The target is a STAS/SEC14 domain-containing protein from Colwellia.

Target sequence: MTIEHGDNTIILKENIIHITLKGSFNEYGAEEVSQKTSAIIKSLNQSKFLIFVDLSNLDGATPDAFNISNKFNEWLNGQNMVAKAIVITSQVIKSIDQQWVPSKAVQNIEYFDNEDDALVWLNKQI

Starting minibinder sequence: NFFNDDEYVEPLLFIFNASFPGEGEEELIAKAKRTHKIVKEIAARYKSEDEAEEVLAEFREADPKLGEEILGDPSLRKFLAAIVRLLILQNN

Modelled complex:
């Protein structure tokens, strides 16, 4: 039995951090995403950046994973993120995310049901 | 579940998919549906979000095995309490 659950891909392309999450995440999987993303943000030396998150293949997350996400987003609120676009196809899961990660409420954040619209919107935020 | 518009089965299943990794899909769907059915029925008799703990206590009495499995995990307990509060709000 592995400690981490879920697959992540986190890549910096120019000034956009692209995050793709697949499968089901526990707190250890969420911590790995947080650590990888924060390392990239720190490497930008206070430069402005954007975040794109694709959650369309996310199957589940434990309550502890949401708590880790909220703590990460509290930290993120002190960084130079200009905007974040999230691809998510379930309105119910979107509602859970918003309730369980309240630190996102102060962010310039928008939700989309497809990648193309999300990236168009993000590029307009520069 | 599509025929009954079970709004909270999907979020319960979303959490259970990650919280019970050794269980199969059919078992997890049944767990989510049964949990939702029990707490929805109980929550319908309450009027205040402050009463969410009473709903959880009745849930544990109604299905002691399922109740211990969920409420014995502090994080799942907090999640189910949040669902219960939403159910109470919808009824009032």
């Amino acid at each position: 039995m592995t400690i981490e659950h879920g697959d992540n891909t986190i890549i910096l392309k120019e000034n956009i951090i692209h995050i793709t999450l697949k499968g089901s995440f526990n707190e250890y999987g969420a911590e790995e995403v947080s650590q990888k993303t924060s390392a990239i943000i720190k490497s930008l030396n206070q430069s402005k950046f954007l975040i794109f998150v694709d959650l369309s293949n996310l199957d589940g997350a434990t309550p502890d994973a949401f708590n880790i996400s909220n703590k990460f987003n509290e930290w993120l609120n002190g960084q130079n993120m200009v905007a974040k676009a999230i691809v998510i196809t379930s309105q119910v899961i979107k509602s859970i995310d918003q309730q369980w990660v309240p630190s996102k409420a102060v962010q310039n954040i928008e939700y989309f049901d497809n990648e193309d619209d999300a990236l168009v919107w993000l590029n307009k935020q520069i | 579940n599509f025929f009954n518009d079970d709004e909270y089965v999907e979020p319960l299943l979303f959490i259970f998919n990650a919280s019970f990794p050794g269980e199969g899909e059919e078992e997890l769907i049944a767990k989510a549906k049964r949990t939702h059915k029990i707490v929805k029925e109980i929550a319908a008799r309450y009027k205040s979000e402050d009463e969410a703990e009473e709903v959880l206590a009745e849930f544990r009495e109604a299905d002691p095995k399922l109740g211990e499995e969920i409420l014995g995990d502090p994080s799942l307990r907090k999640f189910l309490a949040a669902i219960v509060r939403l159910l109470i709000l919808q009824n009032n």

All structures and binding outcomes described here are computed predictions rather than measurements.

## Variant 1: Phe79Met

Phe79, in helix 5 of the binder, rests against target Trp100. With Phe79Met, the binder is predicted to bind about as well as before, and the starting design remains the parent, the best design so far on which each edit is made. Met79 also reaches Trp100, suggesting that a flexible hydrophobic chain can stand in for the ring.

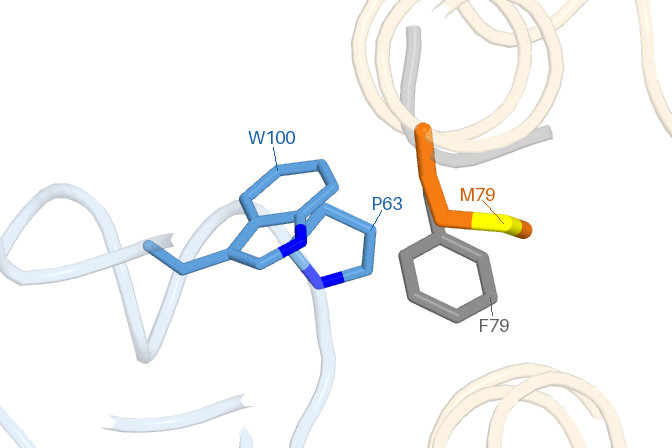
Phe79Met, with the old side chain in gray, the new one in orange, and target Pro63 and Trp100 in blue. Each close-up shows one of several predicted models, with close polar atoms joined by dashes; the text goes by what most predictions agree on, which may be fewer bonds.

## Variant 2: Phe79Arg

Phe79Arg puts a long, positively charged side chain in place of the ring beside target Trp100. Bearing this substitution, the binder is expected to bind less strongly. Its position on the target is uncertain, so new contacts cannot be assigned. A likely cost is the removal of water from a charged group at a nonpolar contact.

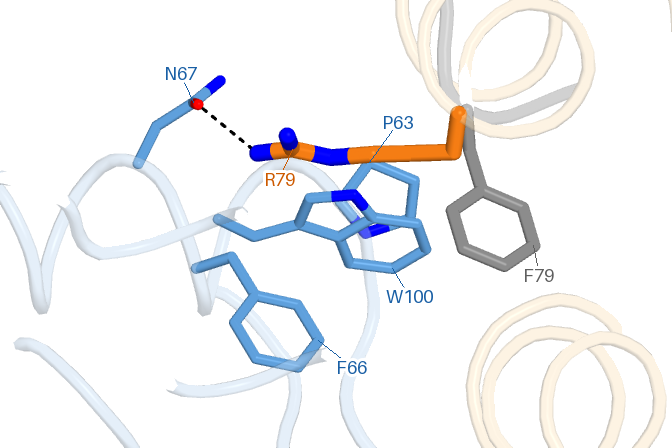
Phe79Arg with target Pro63, Phe66, Asn67 and Trp100.

## Variant 3: Phe14Trp

Phe14Trp enlarges a ring in binder helix 1 that sits among target Leu58, Asp59, Gly60, Ala61, Phe66 and Ile93. The backbone of Phe14 also hydrogen-bonds to that of Ala61. The edit destabilizes the modelled complex. No reliable binding arrangement emerges, possibly because the indole is too large for a site that accommodates a phenyl ring.

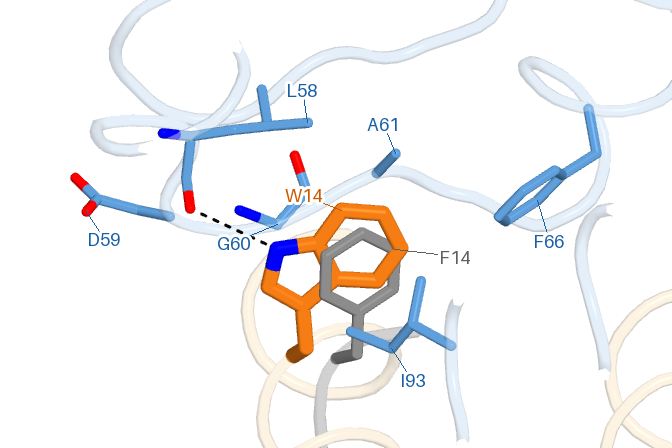
Phe14Trp with target Leu58 through Ala61, Phe66 and Ile93.

## Variant 4: Phe79Asp

Phe79Asp replaces the ring touching target Trp100 with a short acidic side chain. Relative to the parent, this variant is predicted to bind worse. It cannot be placed on the target with confidence. A carboxylate favors water and probably offers the target's indole too little nonpolar surface.

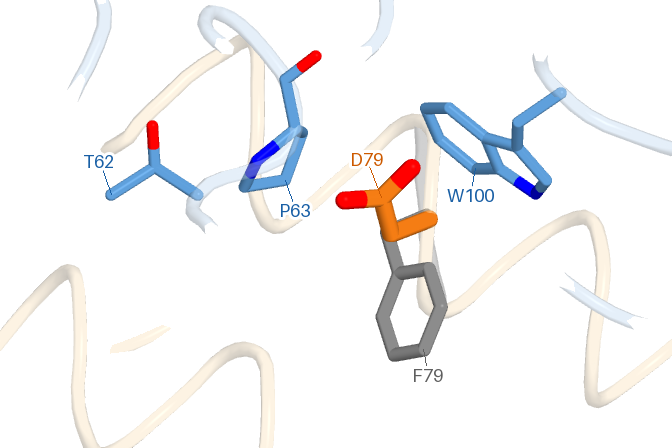
Phe79Asp overlaid on the parent's pose, with target Thr62, Pro63 and Trp100.

## Variant 5: Ser75Glu

Ser75, in binder helix 5, touches target Pro63 and hydrogen-bonds to Asp64. As a result of Ser75Glu, predicted affinity is neither gained nor lost, and the parent keeps serine. Glu75 retains the Pro63 contact and hydrogen-bonds to target Asn67, but brings its negative charge close to Asp64. The new bond and the repulsion may roughly cancel.

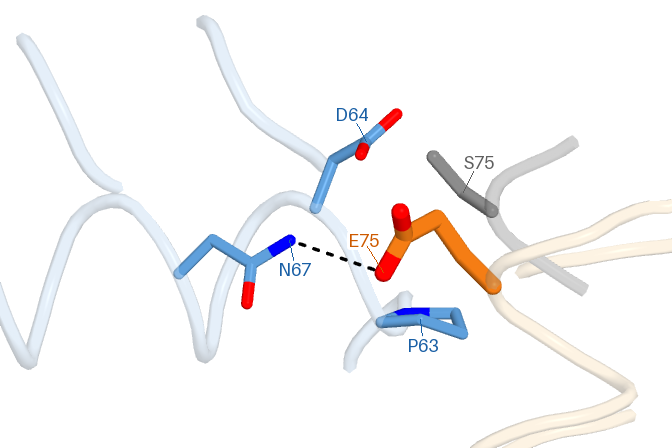
Ser75Glu with target Pro63, Asp64 and Asn67.

## Variant 6: Ala82Trp

Ala82, in binder helix 5, has no consistent contact with the target. The sequence containing Ala82Trp is predicted to bind far more tightly and becomes the parent. Trp82 lies against target Ile96, Gln99 and Trp100, and binder Lys78 now meets Trp100 as well. The broad indole probably spans a gap that the methyl group cannot, burying additional hydrophobic surface.

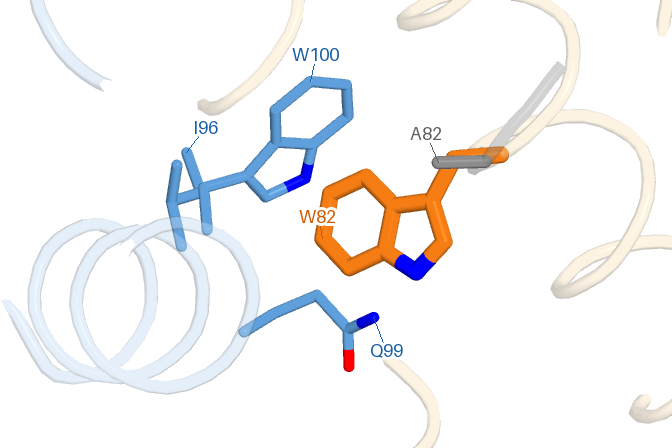
Ala82Trp with target Ile96, Gln99 and Trp100.

## Variant 7: Trp82Gln

Trp82Gln exchanges the indole on target Ile96, Gln99 and Trp100 for a polar amide. The binder ends up with worse predicted binding than the parent. Gln82 only grazes Gln99, and contacts elsewhere disappear, between binder Phe3 and target Val92 and between binder Lys78 and target Trp100. Glutamine appears too narrow and polar to cover this patch.

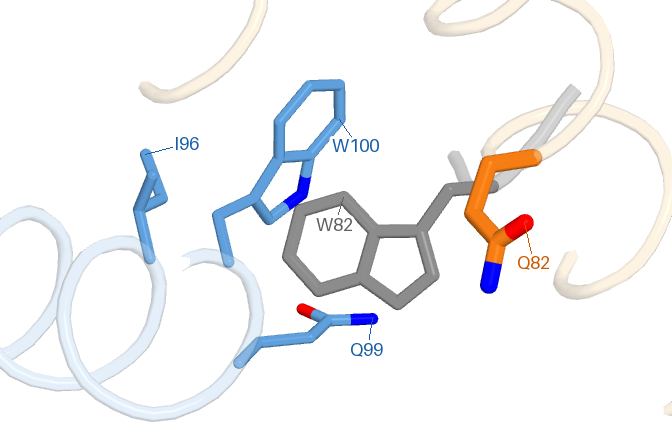
Trp82Gln with target Ile96, Gln99 and Trp100.

## Variant 8: Trp82Gly

Trp82Gly removes the side chain that meets target Ile96, Gln99 and Trp100. With this substitution, the binder is computed to bind far less strongly. Gly82 makes no lasting contact with the target. Lost packing is the likely cause, and the flexibility of glycine may also weaken helix 5.

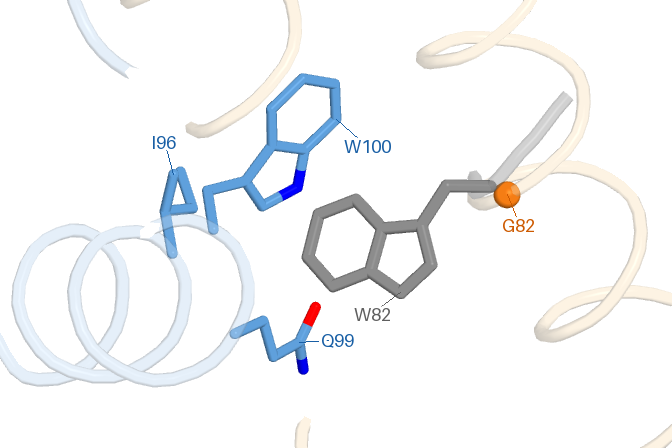
Trp82Gly with target Ile96, Gln99 and Trp100.

## Variant 9: Phe79Gly

Phe79Gly removes the phenyl ring next to target Trp100, one helical turn from binder Trp82. The predicted outcome is a strongly destabilized complex. The binding geometry is left in doubt, but an empty space at the interface and a looser helix are both plausible causes. Trp82 apparently cannot compensate for its missing neighbor.

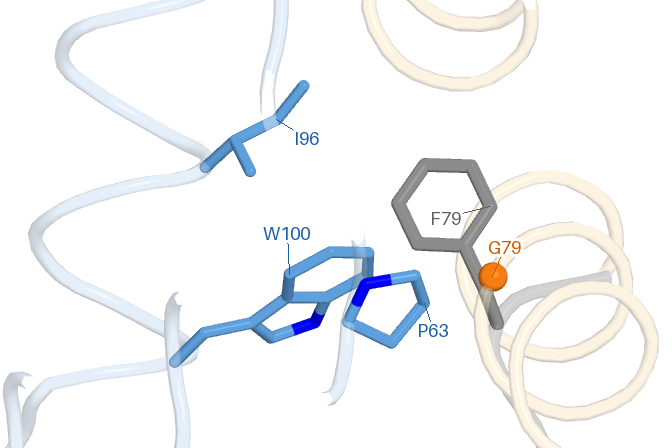
Phe79Gly with target Pro63, Ile96 and Trp100.

## Variant 10: Asn17Arg

Asn17, in binder helix 1, hydrogen-bonds to the backbone of target Asp59. Relative to the parent, Asn17Arg is predicted to bind better, and it is carried forward. Arg17 makes the same backbone bond, so the contacts alone do not explain the gain. A positive charge near the acidic Asp59 may help, as may arginine's greater preference for helices.

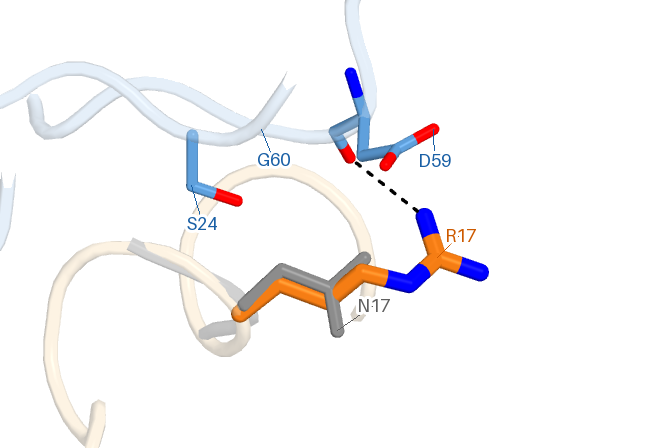
Asn17Arg with target Ser24, Asp59 and Gly60.

## Variant 11: Ser75Arg

Ser75Arg introduces a positive charge where serine touches target Pro63 and hydrogen-bonds to Asp64. As a result, a large amount of predicted affinity is lost. Arg75 nevertheless contacts target Pro63, Asp64 and Asn67 and forms a salt bridge with Asp64. These favorable-looking contacts do not account for the loss, and they show that a modelled charge pair need not improve a design.

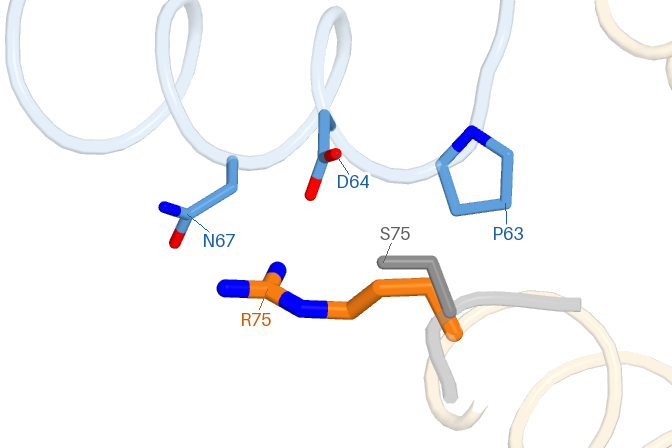
Ser75Arg with target Pro63, Asp64 and Asn67.

## Variant 12: Ala18Asn

Ala18, in binder helix 1, sits against target Ala61 and Thr62. The sequence containing Ala18Asn is expected to bind far more loosely. The prediction yields no dependable structure for the complex. The helix probably approaches this target loop too closely to admit a larger, polar side chain.

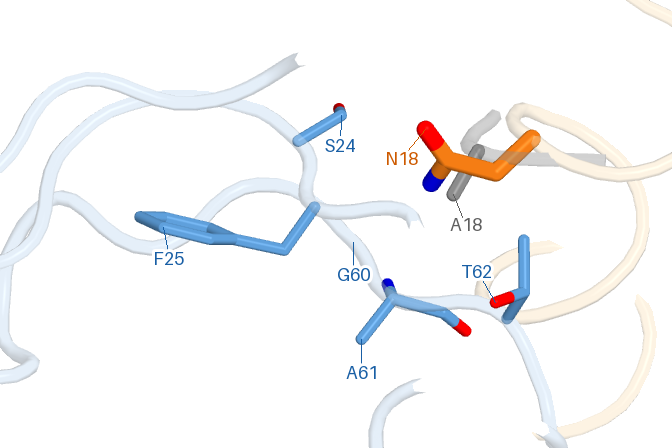
Ala18Asn with target Ser24, Phe25, Gly60, Ala61 and Thr62.

## Variant 13: Phe14Ser

Phe14Ser substitutes a small hydroxyl-bearing side chain for the ring between the target's Leu58 to Ala61 loop, Phe66 and Ile93. The binder ends up binding far worse in the prediction. Its placement is unreliable, and serine presumably leaves this largely nonpolar site unfilled.

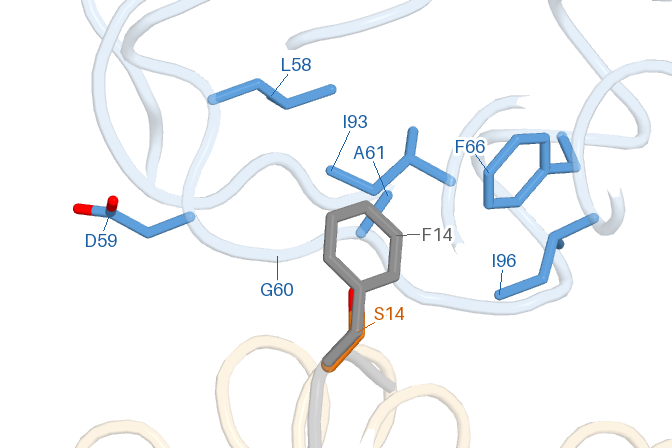
Phe14Ser overlaid on the parent's pose, with target Leu58 through Ala61, Phe66, Ile93 and Ile96.

## Variant 14: Trp82Tyr

Trp82Tyr places a different aromatic group where the indole covers target Ile96, Gln99 and Trp100. Bearing this edit, the binder is predicted to bind less strongly. Tyr82 keeps Gln99 and Trp100 but no longer reaches Ile96, which suggests that the extent of the ring system matters as well as its aromatic character.

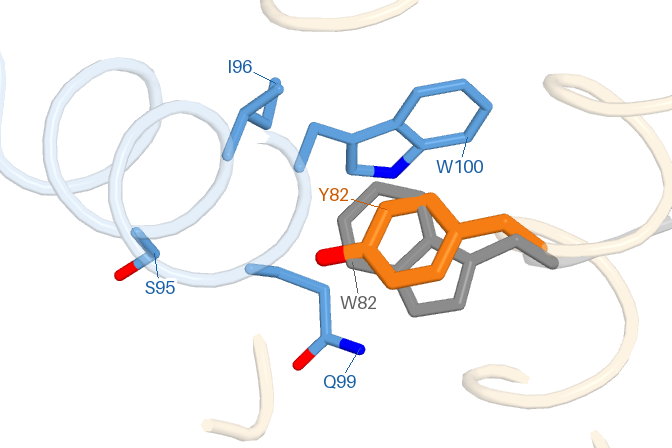
Trp82Tyr with target Ser95, Ile96, Gln99 and Trp100.

## Variant 15: Phe79Asp

Phe79Asp is now made in the parent carrying Arg17 and Trp82, where Phe79 touches target Ile96 as well as Trp100. The edit greatly destabilizes the computed complex. No trustworthy binding mode is found. The improvements elsewhere do not seem to offset the cost of a charge at this hydrophobic contact.

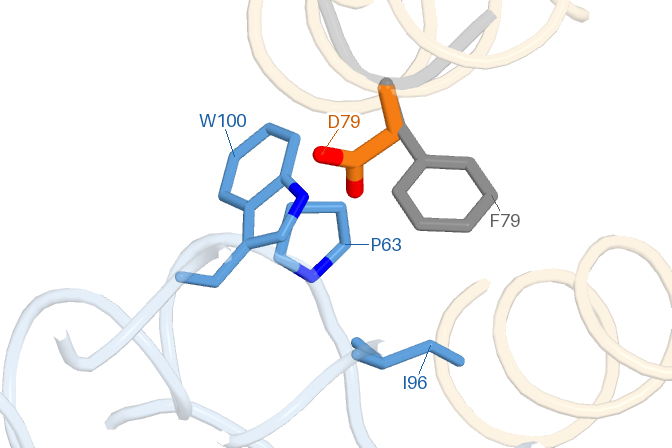
Phe79Asp overlaid on the parent's pose, with target Pro63, Ile96 and Trp100.

## Variant 16: Phe14Gly

Phe14Gly leaves only backbone at the position contacting target Leu58 through Ala61, Phe66 and Ile93. Relative to the parent, the variant is expected to bind far worse. Its orientation on the target is unresolved. Glycine could in principle keep the backbone hydrogen bond to Ala61, so the loss points to the missing ring, perhaps together with a less stable helix.

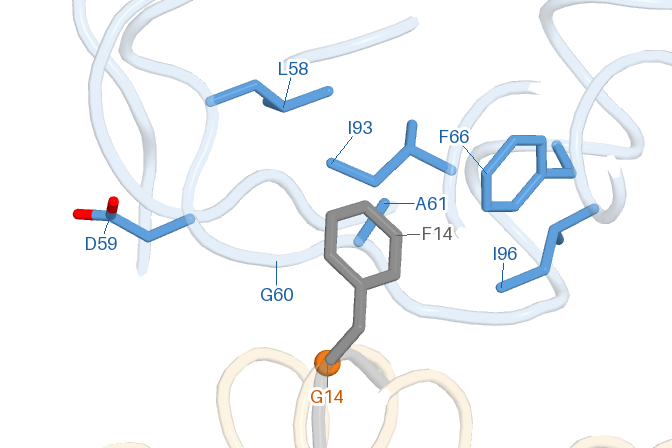
Phe14Gly overlaid on the parent's pose, with target Leu58 through Ala61, Phe66, Ile93 and Ile96.

## Variant 17: Pro21His

Pro21, in a binder loop, touches target Glu4. As a result of Pro21His, computed affinity falls. His21 finds no stable partner on the target. Besides giving up the Glu4 contact, the edit may loosen a loop that the proline ring holds in shape.

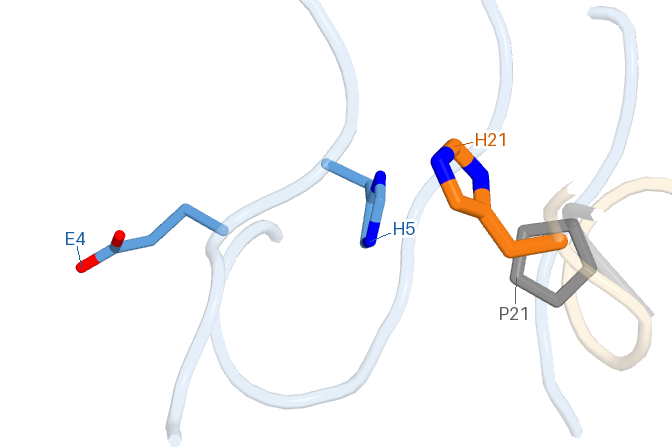
Pro21His with target Glu4 and His5.

## Variant 18: Lys78Glu

Lys78Glu reverses the charge of a binder helix 5 residue lying against target Trp100. The sequence containing it is predicted to bind more tightly and becomes the parent. Glu78 also lies against Trp100, so no new contact explains the improvement. A better local charge balance, for example beside binder Arg77, is one possibility.

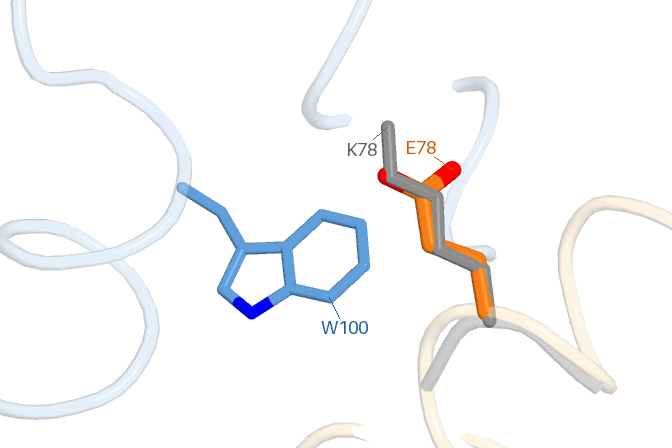
Lys78Glu with target Trp100.

## Variant 19: Pro11Ala

Pro11, within binder helix 1, rests on target Val92 and Ile96. With Pro11Ala, the binder ends up with better predicted binding, and the edit is kept. Ala11 only brushes those residues, while binder Glu7 gains a contact with Val92. Alanine restores the backbone amide hydrogen that proline lacks, so a more regular helix may outweigh the reduced direct packing.

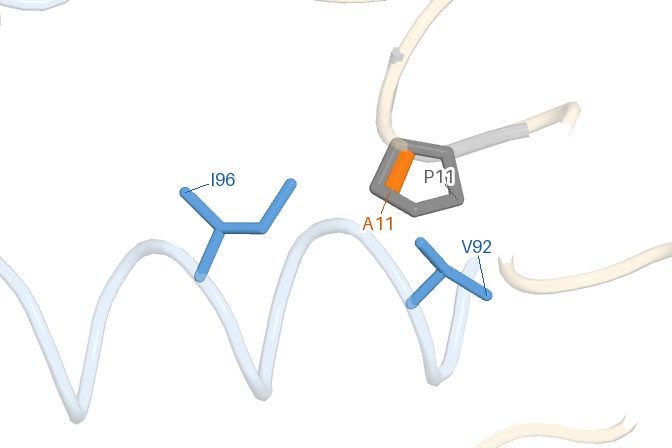
Pro11Ala with target Val92 and Ile96.

## Final design

The best design overall carries Pro11Ala/Asn17Arg/Lys78Glu/Ala82Trp. It is predicted to bind far better than the starting design, and its interface is modelled with confidence.

Final sequence: NFFNDDEYVEALLFIFRASFPGEGEEELIAKAKRTHKIVKEIAARYKSEDEAEEVLAEFREADPKLGEEILGDPSLREFLAWIVRLLILQNN

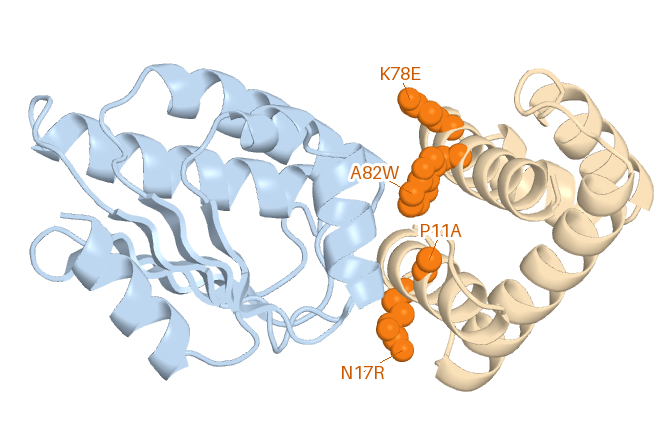
The whole final complex, with the target in pale blue, the binder in pale orange and the side chains that differ from the start as orange spheres.

## What the target wants from a binder

The predictions favor hydrophobic anchors on binder helices 1 and 5. On helix 1, Phe14 occupies the site formed by target Leu58 through Ala61, Phe66 and Ile93, and phenylalanine outperforms both the larger and the smaller residues tried. Nearby, they favor a small alanine at binder position 18 against target Ala61 and Thr62, arginine at 17 by target Asp59, alanine over proline at 11 within the helix, and proline over histidine at 21 in the loop.

On helix 5, they favor broad nonpolar coverage of target Ile96, Gln99 and Trp100. Tryptophan at binder position 82 gives the largest single gain, and tyrosine does not match it. Position 79 calls for a sizable hydrophobic side chain, with methionine equal to phenylalanine in the starting design. Glutamate is preferred to lysine at 78, and serine suffices at 75, where glutamate is also tolerated.

The predictions argue against a charge at binder position 79, glycine at 14, 79 or 82, polar replacements at 14, 18 or 82, and arginine at 75 despite its salt bridge to target Asp64.